The target was the HicB protein from Gammaproteobacteria: MKYKGYEAVIKFDENDDCLIGKVINIEAPTAIVFEAQSVAKLKTEFHAMIDFYLQICKEKNINPKKPMSGKMTIRMSSETHANLLATAHTQGMSANKFINNAIEQRLQS

The starting binder was a nanobody, numbered here sequentially along its chain: DVQLVESGGGLVHPGGSLRLSCAASGRTFSIKAMGWFRQAPGKDREFVAAIFWRHGITYYADSVQGRFTISRDNDKNSVYLQMNSLKPEDTAVYYCAANKYNIASDSLVFYDYWGRGTQVTVSS

Modelled complex:
């Protein structure tokens, strides 16, 4: 489920017989969890917790952790940039796909 | 309203272990998350670990991941920090912290209650 760019996953907790939501796209160690007895109430609680998090940040004059969008900007040398574009083209893929493949391989180590 | 008292600090050689305890008293039913912060001389207070009280979900700073374990005992209203493979860089005053909402954070502003701290010294 999504709200204001934040995403949460849901699991059933057999021990407490409830649904647990956990925000997944916020930079650790910041973490937000919430719970409810139904999906409808869990969605309401999710919205309330995100709004509460943002309100505390505003009241305490701190920048909230932005939801990770899957978009970022990187800087590289002109030589690396040129080699990246040429290599991706030779392999028949976009630069974006080439970069994502390389990142995914590195994260699996 | 809530009081936190740390214990278990001391002097240990590098590679050694210590177990810190934090006992909560007062209106403890309102606690939603607890954690540990530390402050080395001349440095800012930094996040170490946090635990969500009801669900037991845990989070760690990168510098302690795999070496430290946070745990809770709901019956004793207590949180523990098992510190293994201690390094000189772990030397600090360790503070217990708590809040009344299901938010863990490395930002101090999210924690309403603090203990007075317990000294941990890792020295050869």
């Amino acid at each position: 489920m999504k709200y204001k760019g934040y995403e949460a996953v849901i699991k059933f907790d057999e021990n407490d017989d409830c649904l647990i939501g956990k925000v997944i796209n916020i930079e650790a160690p910041t973490a937000i969890v919430f719970e409810a007895q139904s999906v409808a109430k869990l969605k309401t609680e999710f919205h309330a917790m995100i709004d509460f998090y943002l309100q505390i940040c505003k009241e305490k004059n701190i920048n909230p952790k932005k939801p990770m969008s899957g978009k970022m900007t990187i800087r590289m040398s002109s030589e690396t940039h040129a080699n990246l574009l040429a290599t991706a083209h030779t392999q028949g893929m976009s630069a974006n796909k080439f970069i994502n493949n390389a990142i995914e391989q590195r994260l699996q180590s | 309203d809530v009081q936190l008292v740390e214990s278990g600090g001391g002097l240990v050689h590098p590679g050694g272990s210590l177990r810190l305890s934090c006992a909560a008293s007062g209106r403890t039913f309102s606690i939603k998350a607890m954690g540990w912060f530390r402050q080395a001389p001349g440095k800012d207070r930094e996040f170490v670990a946090a635990i969500f009280w009801r669900h037991g979900i845990t989070y760690y700073a990168d510098s302690v991941q795999g070496r430290f374990t946070i745990s809770r005992d709901n019956d004793k209203n207590s949180v523990y920090l098992q510190m293994n493979s201690l390094k000189p860089e772990d030397t600090a005053v360790y503070y217990c912290a708590a809040n009344k909402y299901n938010i863990a954070s490395d930002s101090l502003v999210f924690y309403d209650y603090w203990g007075r701290g317990t000294q941990v010294t890792v020295s050869s």

All structures and binding outcomes described here were predicted by computation, and none was measured.

## Trial 1: Asp106 to Leu

Binder Asp106, in the CDR3 loop, lay against target Pro29 and formed a salt bridge with Lys65. Its mutation to Leu was predicted to weaken binding greatly, so the starting design remained the baseline. Leucine still touched Pro29 but could not pair with the lysine, suggesting that this site suited a charged group better than a hydrocarbon.

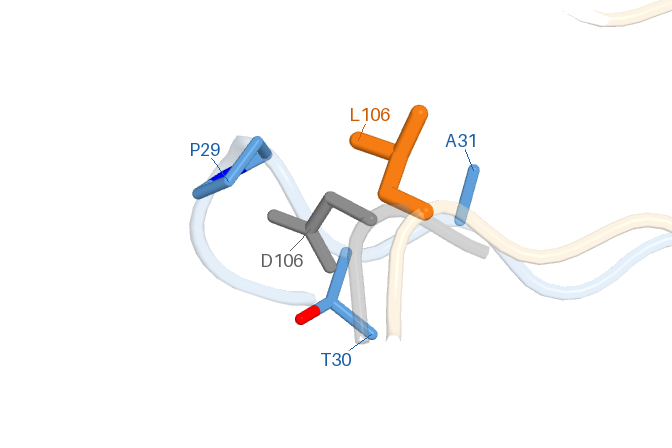
Asp106 to Leu near target Pro29 and Thr30, with the old binder laid onto the new pose (old side chain gray, new orange, target blue). The close-ups each come from a single predicted structure, whose polar contacts are dashed; some don't hold up in repeat predictions, and the text doesn't count them.

## Trial 2: Ala104 to Phe, Asp106 to Asn

Binder Ala104, which shared a backbone hydrogen bond with target Ala31, became Phe, while the salt-bridging Asp106 became Asn. The pair underperformed the baseline in silico. The backbone bond survived and both new residues touched target Pro29, but the bridge to Lys65 disappeared. That loss was a plausible cause, though this trial could not separate the mutations.

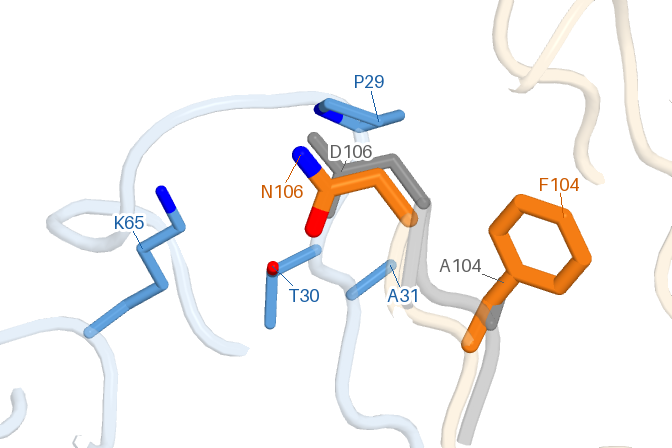
Ala104 to Phe and Asp106 to Asn beside target Pro29, Ala31 and Lys65.

## Trial 3: Asn102 to Val

In CDR3, Asn102 rested on the target strand at Val33, and their backbones were hydrogen-bonded. Valine here was expected to reduce affinity. It kept both interactions and reached target Met49, while binder Ile103 and Asp106 gained contacts of their own. The contacts did not explain the decline.

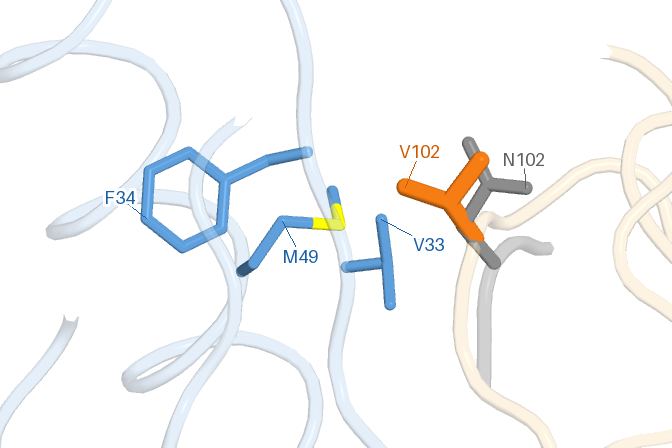
Asn102 to Val with target Val33, Phe34 and Met49.

## Trial 4: Arg54 to Ile

Arg54 of CDR2 formed salt bridges with target Asp16 and Glu35. Replacing it with Ile was predicted to be harmless, but offered no gain and was not kept. Isoleucine only grazed the two acids. The bridges may have contributed little net stability, as often happens when charged groups must shed water to pair.

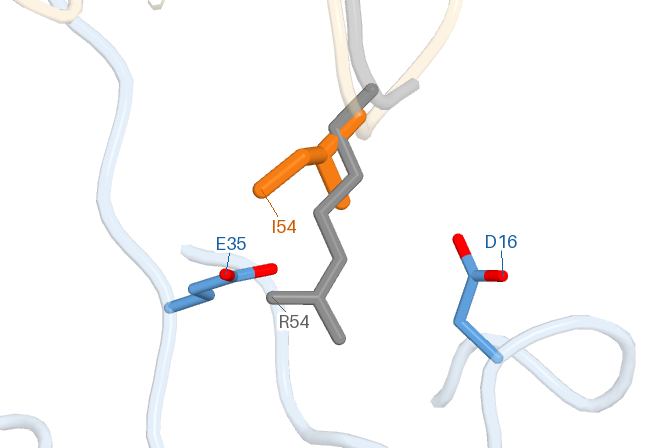
Arg54 to Ile opposite target Asp16 and Glu35.

## Trial 5: Ile103 to Val

Ile103 of CDR3 nestled against Met49, Phe52 and Tyr53 on a target helix. Shortening it to Val was expected to leave affinity about the same, and the baseline stood. Valine retained only Tyr53, and binder Asn102 lost its packing on target Val33. New contacts elsewhere, including hydrogen bonds to target Thr30 and Lys60, may have compensated.

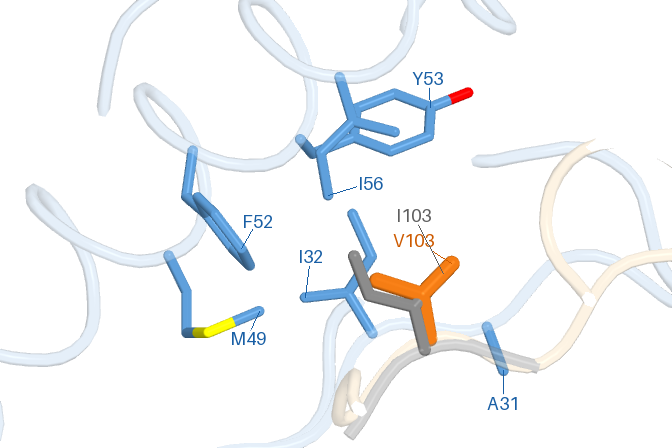
Ile103 to Val facing target Met49, Phe52 and Tyr53.

## Trial 6: Ile103 to Pro, Ser105 to Thr

The binder's helix-facing Ile103 became Pro, and Ser105, which brushed target Pro29 and Thr30, became Thr. Together they were predicted to be harmful. Threonine remained peripheral, proline touched target Ile32 and Tyr53, and the backbone bond between binder Asn102 and target Val33 was lost. Proline's ring may have distorted the strand pairing, although its effect was not isolated.

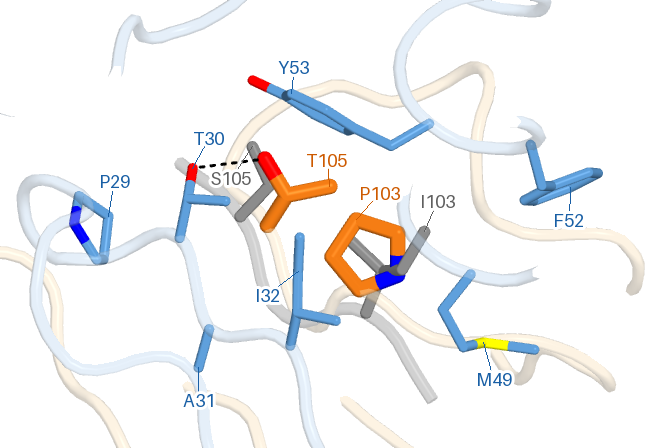
Ile103 to Pro and Ser105 to Thr near target Pro29, Thr30, Ile32 and Tyr53.

## Trial 7: His55 to Arg, Phe110 to Asp

His55 of CDR2 touched target Ile20 and hydrogen-bonded to Glu35, while Phe110 of CDR3 covered target Tyr53, Ile56 and Ile62. Changing them to Arg and Asp, respectively, was expected to hurt severely. The variant could not be placed reliably on the target, so its contacts were unknown. Putting a carboxylate against a hydrophobic patch was a likely liability, but the arginine could also have contributed.

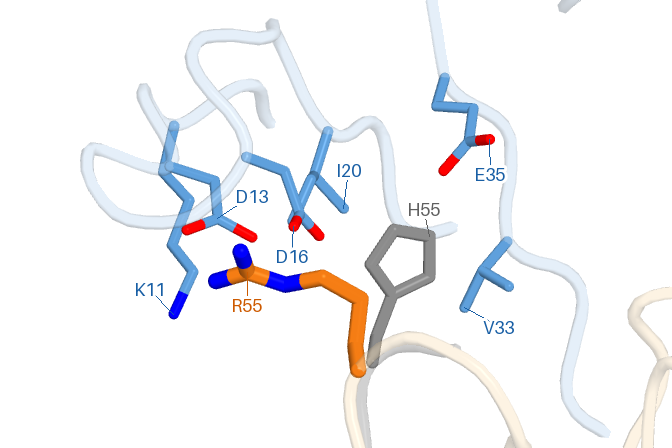
His55 to Arg near target Asp16, Ile20 and Glu35, with the variant laid onto the earlier pose.

## Trial 8: Asp106 to Asn

Binder Asp106, the partner of target Pro29 and Lys65, now changed to Asn alone. This was predicted to weaken binding. The amide preserved the Pro29 contact without the salt bridge. Because Asn and Asp are nearly the same size, the result pointed to charge, and this mutation could have accounted for the outcome of trial 2.

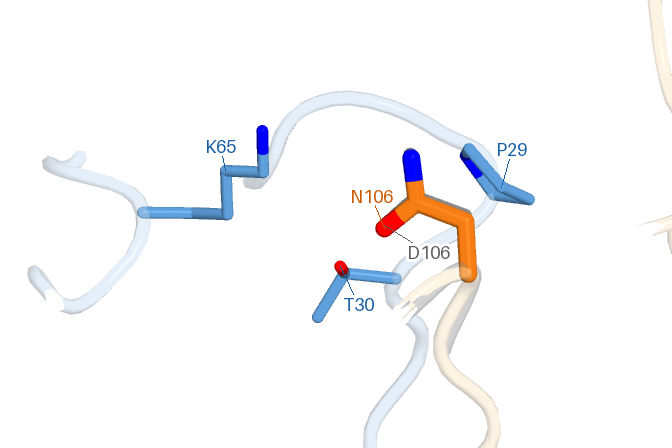
Asp106 to Asn with target Pro29, Thr30 and Lys65.

## Trial 9: Asp106 to Gly, Ser107 to Thr

Glycine replaced the binder's salt-bridging Asp106, and Thr replaced Ser107, which scarcely reached target Ile62. In silico, the variant underperformed. Threonine settled against Ile62, but glycine only skimmed target Pro29 and Thr30. Losing the carboxylate, or loosening the loop, may have outweighed the added packing.

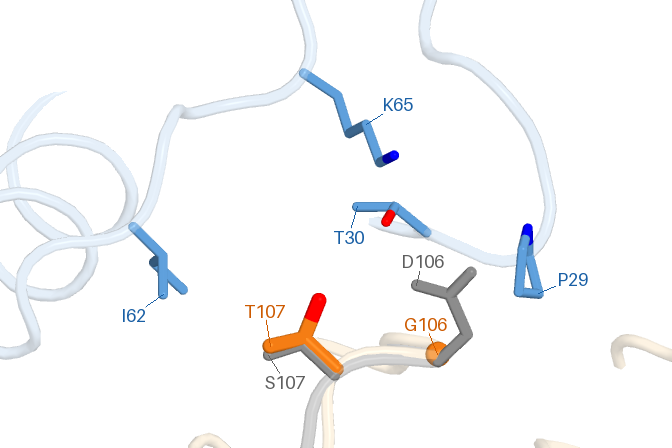
Asp106 to Gly and Ser107 to Thr near target Pro29, Ile62 and Lys65.

## Trial 10: Tyr59 to Met, Phe110 to Leu

Tyr59 of CDR2 hydrogen-bonded to target Lys22 and touched Ala31, while binder Phe110 lay on target Tyr53, Ile56 and Ile62. Their mutation to Met and Leu, respectively, was expected to enhance affinity, and this design became the baseline.

Methionine gave up the hydrogen bond and lay across target Pro29 and Ala31, while leucine kept Ile56 and Ile62. Binder Ile103 also reached target Ile32, and binder Asp112 gained a salt bridge with target Lys60. Slimmer hydrophobic side chains may have let the loops seat better, but neither mutation could be credited alone.

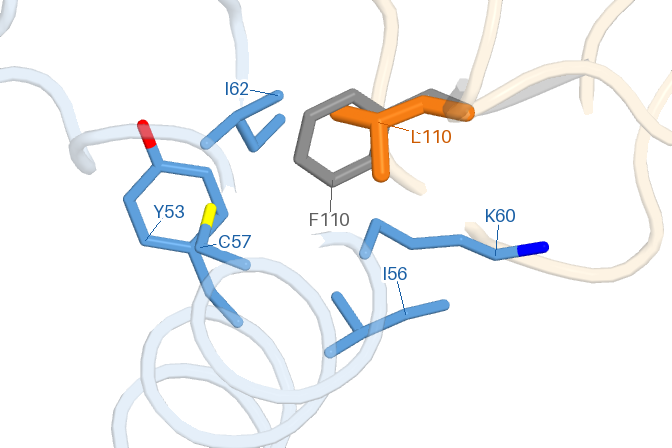
Phe110 to Leu against target Tyr53, Ile56, Lys60 and Ile62.

## Trial 11: Asn102 to Phe, Ile103 to Ala

Binder Asn102, paired with target Val33, became Phe, and binder Ile103, lodged among target Ile32, Met49, Phe52 and Tyr53, became Ala. The combination was predicted to be very harmful. Phenylalanine touched Met49 but lost the backbone bond, and alanine reached only Ile32. Disrupting strand pairing and hydrophobic packing at once probably explained the size of the effect.

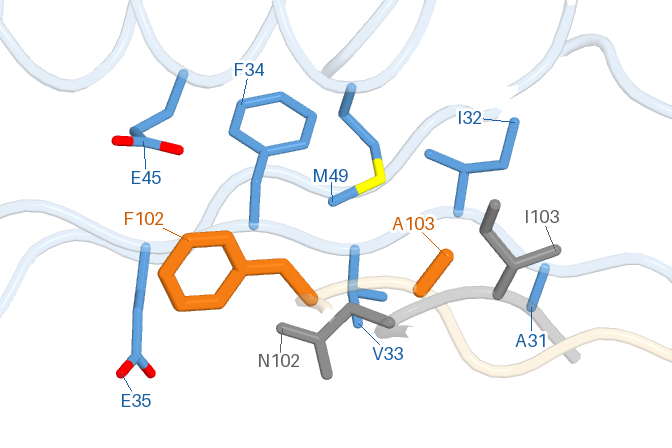
Asn102 to Phe and Ile103 to Ala with target Ile32, Val33 and Met49.

## Trial 12: Phe52 to Tyr

The binder's own Phe52, in CDR2, sat on target Ala31 and Val33. Mutation to Tyr was expected to reduce affinity sharply. Tyrosine kept Val33 and hydrogen-bonded to the Ala31 backbone, but binder Arg54 lost its bridge to target Asp16, and binder Asn102 and Ile103 lost packing on the strand. Accommodating the hydroxyl in a snug site may have cost more than its bond returned.

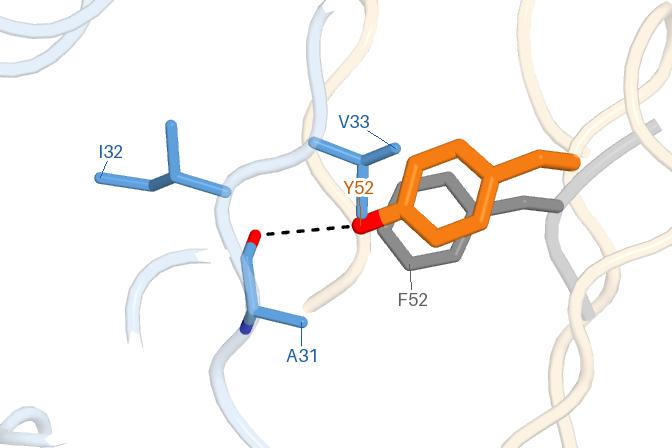
Binder Phe52 to Tyr over target Ala31, Ile32 and Val33.

## Trial 13: Trp53 to Val, Val109 to Ala

Trp53 of CDR2, which had no consistent target contact, became Val, and Val109 of CDR3, which touched target Lys60 and Ile62, became Ala. The variant outperformed the baseline in silico, and both mutations were carried forward.

Val53 likewise made no lasting contact. Ala109 retained Ile62 and hydrogen-bonded to Lys60 through its backbone, while binder Ser107 came to rest on Ile62. The smaller residue may have allowed a closer approach, though an indirect effect from position 53 remained possible.

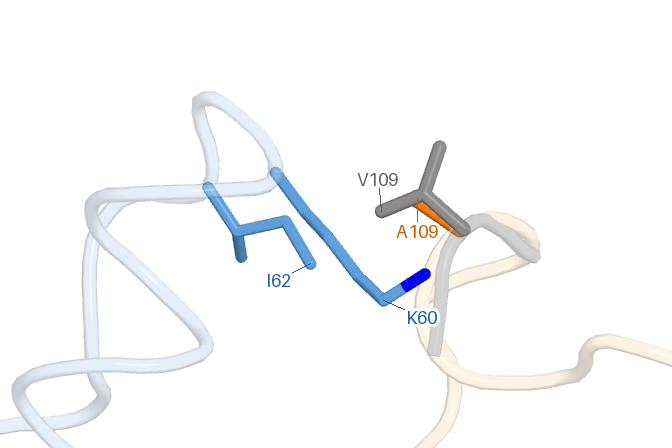
Val109 to Ala beside target Lys60 and Ile62.

## Trial 14: Ile103 to Tyr

Binder Ile103, still touching target Ile32, Met49, Phe52 and Tyr53, was enlarged to Tyr. Binding was predicted to weaken greatly. The ring kept Ile32 and Tyr53 but traded the other two for target Thr30 and Cys57, and binder Leu110 lost target Ile62. A pocket that had accepted Ile or Val apparently fitted the long, polar-tipped ring poorly.

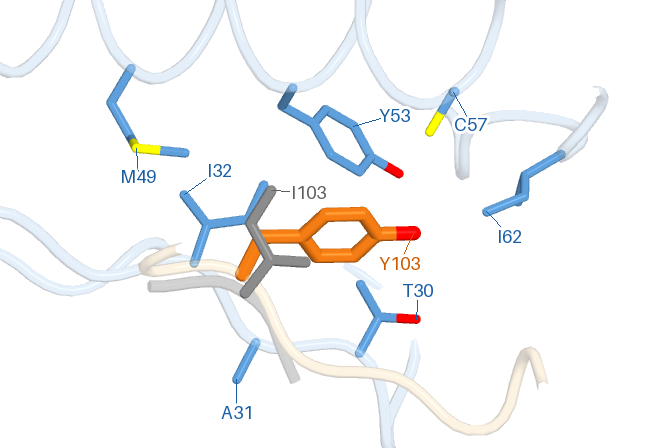
Ile103 to Tyr among target Thr30, Ile32, Met49, Tyr53 and Cys57.

## Trial 15: Ala104 to Ile

Binder Ala104 met target Ala31 through a hydrogen bond between their backbones. Its mutation to Ile was predicted to be helpful and entered the baseline. The bond persisted and no new contact appeared to explain the gain. One possibility was that isoleucine, whose β-branching favors extended backbones, steadied the strand pairing.

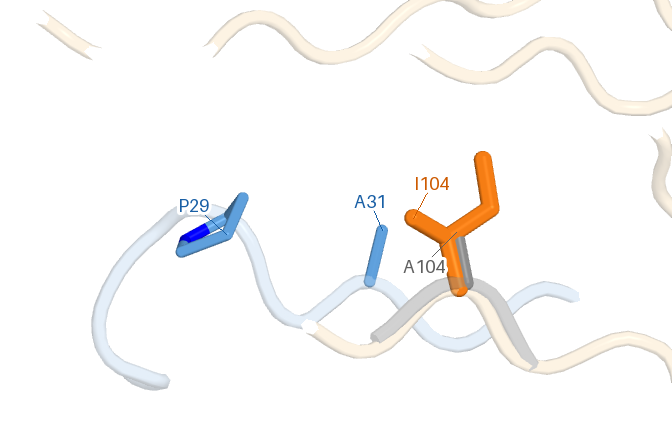
Ala104 to Ile next to target Pro29 and Ala31.

## Trial 16: Tyr101 to Lys, Asn102 to Glu

Tyr101 of CDR3 leaned on target Phe52 and Ile56, and its neighbor Asn102 paired with target Val33. Substituting Lys and Glu, respectively, was expected to hurt. Glutamate preserved the Val33 interactions, but lysine lost Ile56. Binder Asp112 lost its bridge to target Lys60, while binder Asp106 regained one to target Lys65 that had lapsed in the baseline. The new charges may have been ill suited to this largely nonpolar surface.

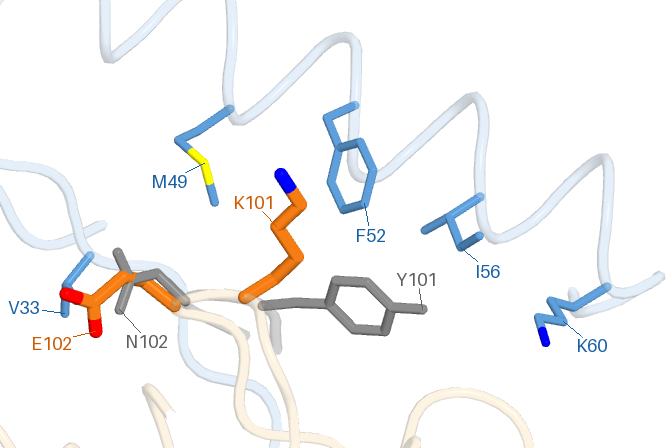
Tyr101 to Lys and Asn102 to Glu near target Val33, Phe52, Ile56 and Lys60.

## Trial 17: Ser107 to Arg

Binder Ser107, resting on target Ile62, became Arg. The mutation was expected neither to help nor to hurt, and was not retained. Arginine kept the Ile62 contact, binder Ala109 lost it, and binder Asp106 again bridged to target Lys65. Tolerance of so large a residue suggested that the position opened toward solvent.

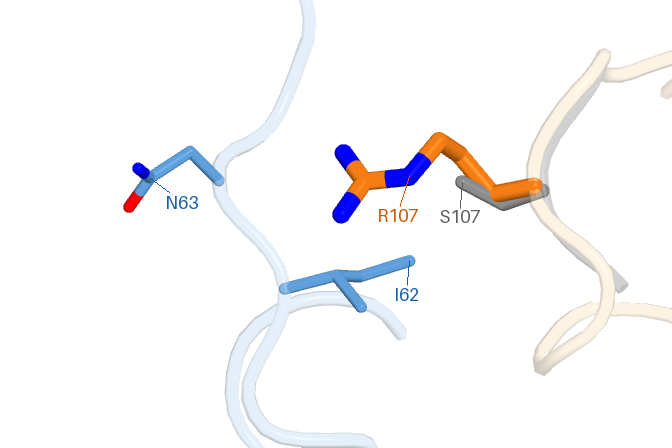
Ser107 to Arg beside target Ile62 and Asn63.

## Trial 18: Asp106 to Tyr

In the baseline, binder Asp106 now touched only target Pro29. The Tyr variant underperformed in silico, even though its ring contacted both Pro29 and Lys65. Aspartate was thus preferred even without a steady salt bridge, perhaps through longer-range attraction or an influence on loop shape.

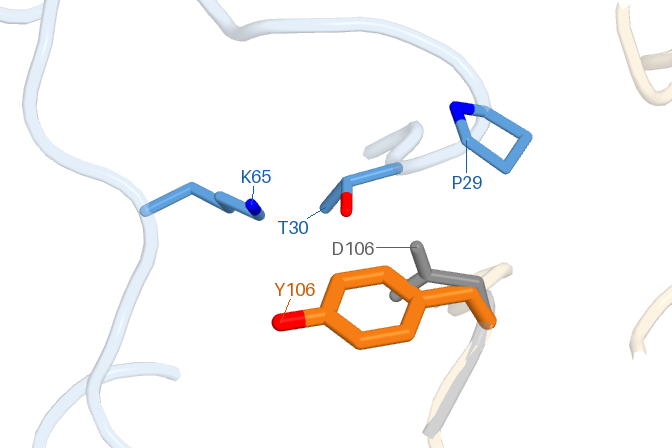
Asp106 to Tyr with target Pro29, Thr30 and Lys65.

## The resulting design

The best design emerged from trial 15 and far outperformed the starting nanobody in silico, with a confidently predicted interface. It carried Trp53 to Val, Tyr59 to Met, Ala104 to Ile, Val109 to Ala and Phe110 to Leu.

Its sequence was: DVQLVESGGGLVHPGGSLRLSCAASGRTFSIKAMGWFRQAPGKDREFVAAIFVRHGITMYADSVQGRFTISRDNDKNSVYLQMNSLKPEDTAVYYCAANKYNIISDSLALYDYWGRGTQVTVSS

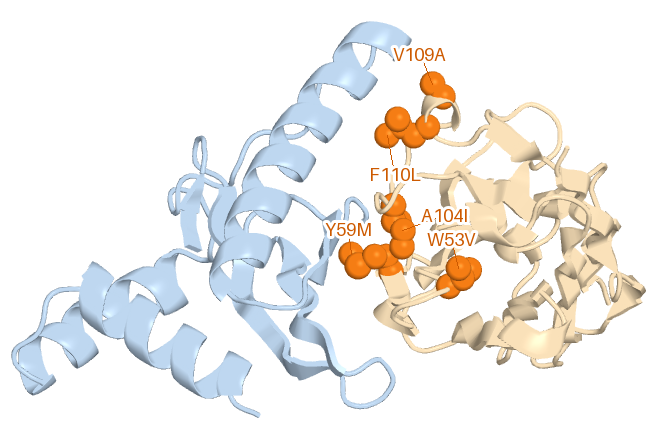
The final complex, with the target pale blue, the binder pale orange and the mutated side chains shown as orange spheres.

## What the predictions favored

The predictions favored a binder whose CDR3 backbone paired with target Val33 and Ala31, using Asn102 and Ile104. Between them, position 103 called for a medium aliphatic residue, Ile or Val, facing the target helix. Binder Tyr101 and Leu110 covered more of that hydrophobic surface, with a small Ala109 beside target Lys60 and Ile62. In CDR2, Phe52 and Met59 supplied nonpolar packing around target Ala31, although the choices at binder positions 53, 59, 109 and 110 were supported only in pairs. Asp was preferred at 106 over every replacement tried, whereas positions 54 and 107 each tolerated a very different residue.

The predictions disfavored Tyr at binder position 52 or 103, Val at 102 and loss of the acid at 106. They also disfavored combinations that broke the backbone pairing or brought charge onto the target's hydrophobic face. Added contacts alone were a poor guide to predicted affinity.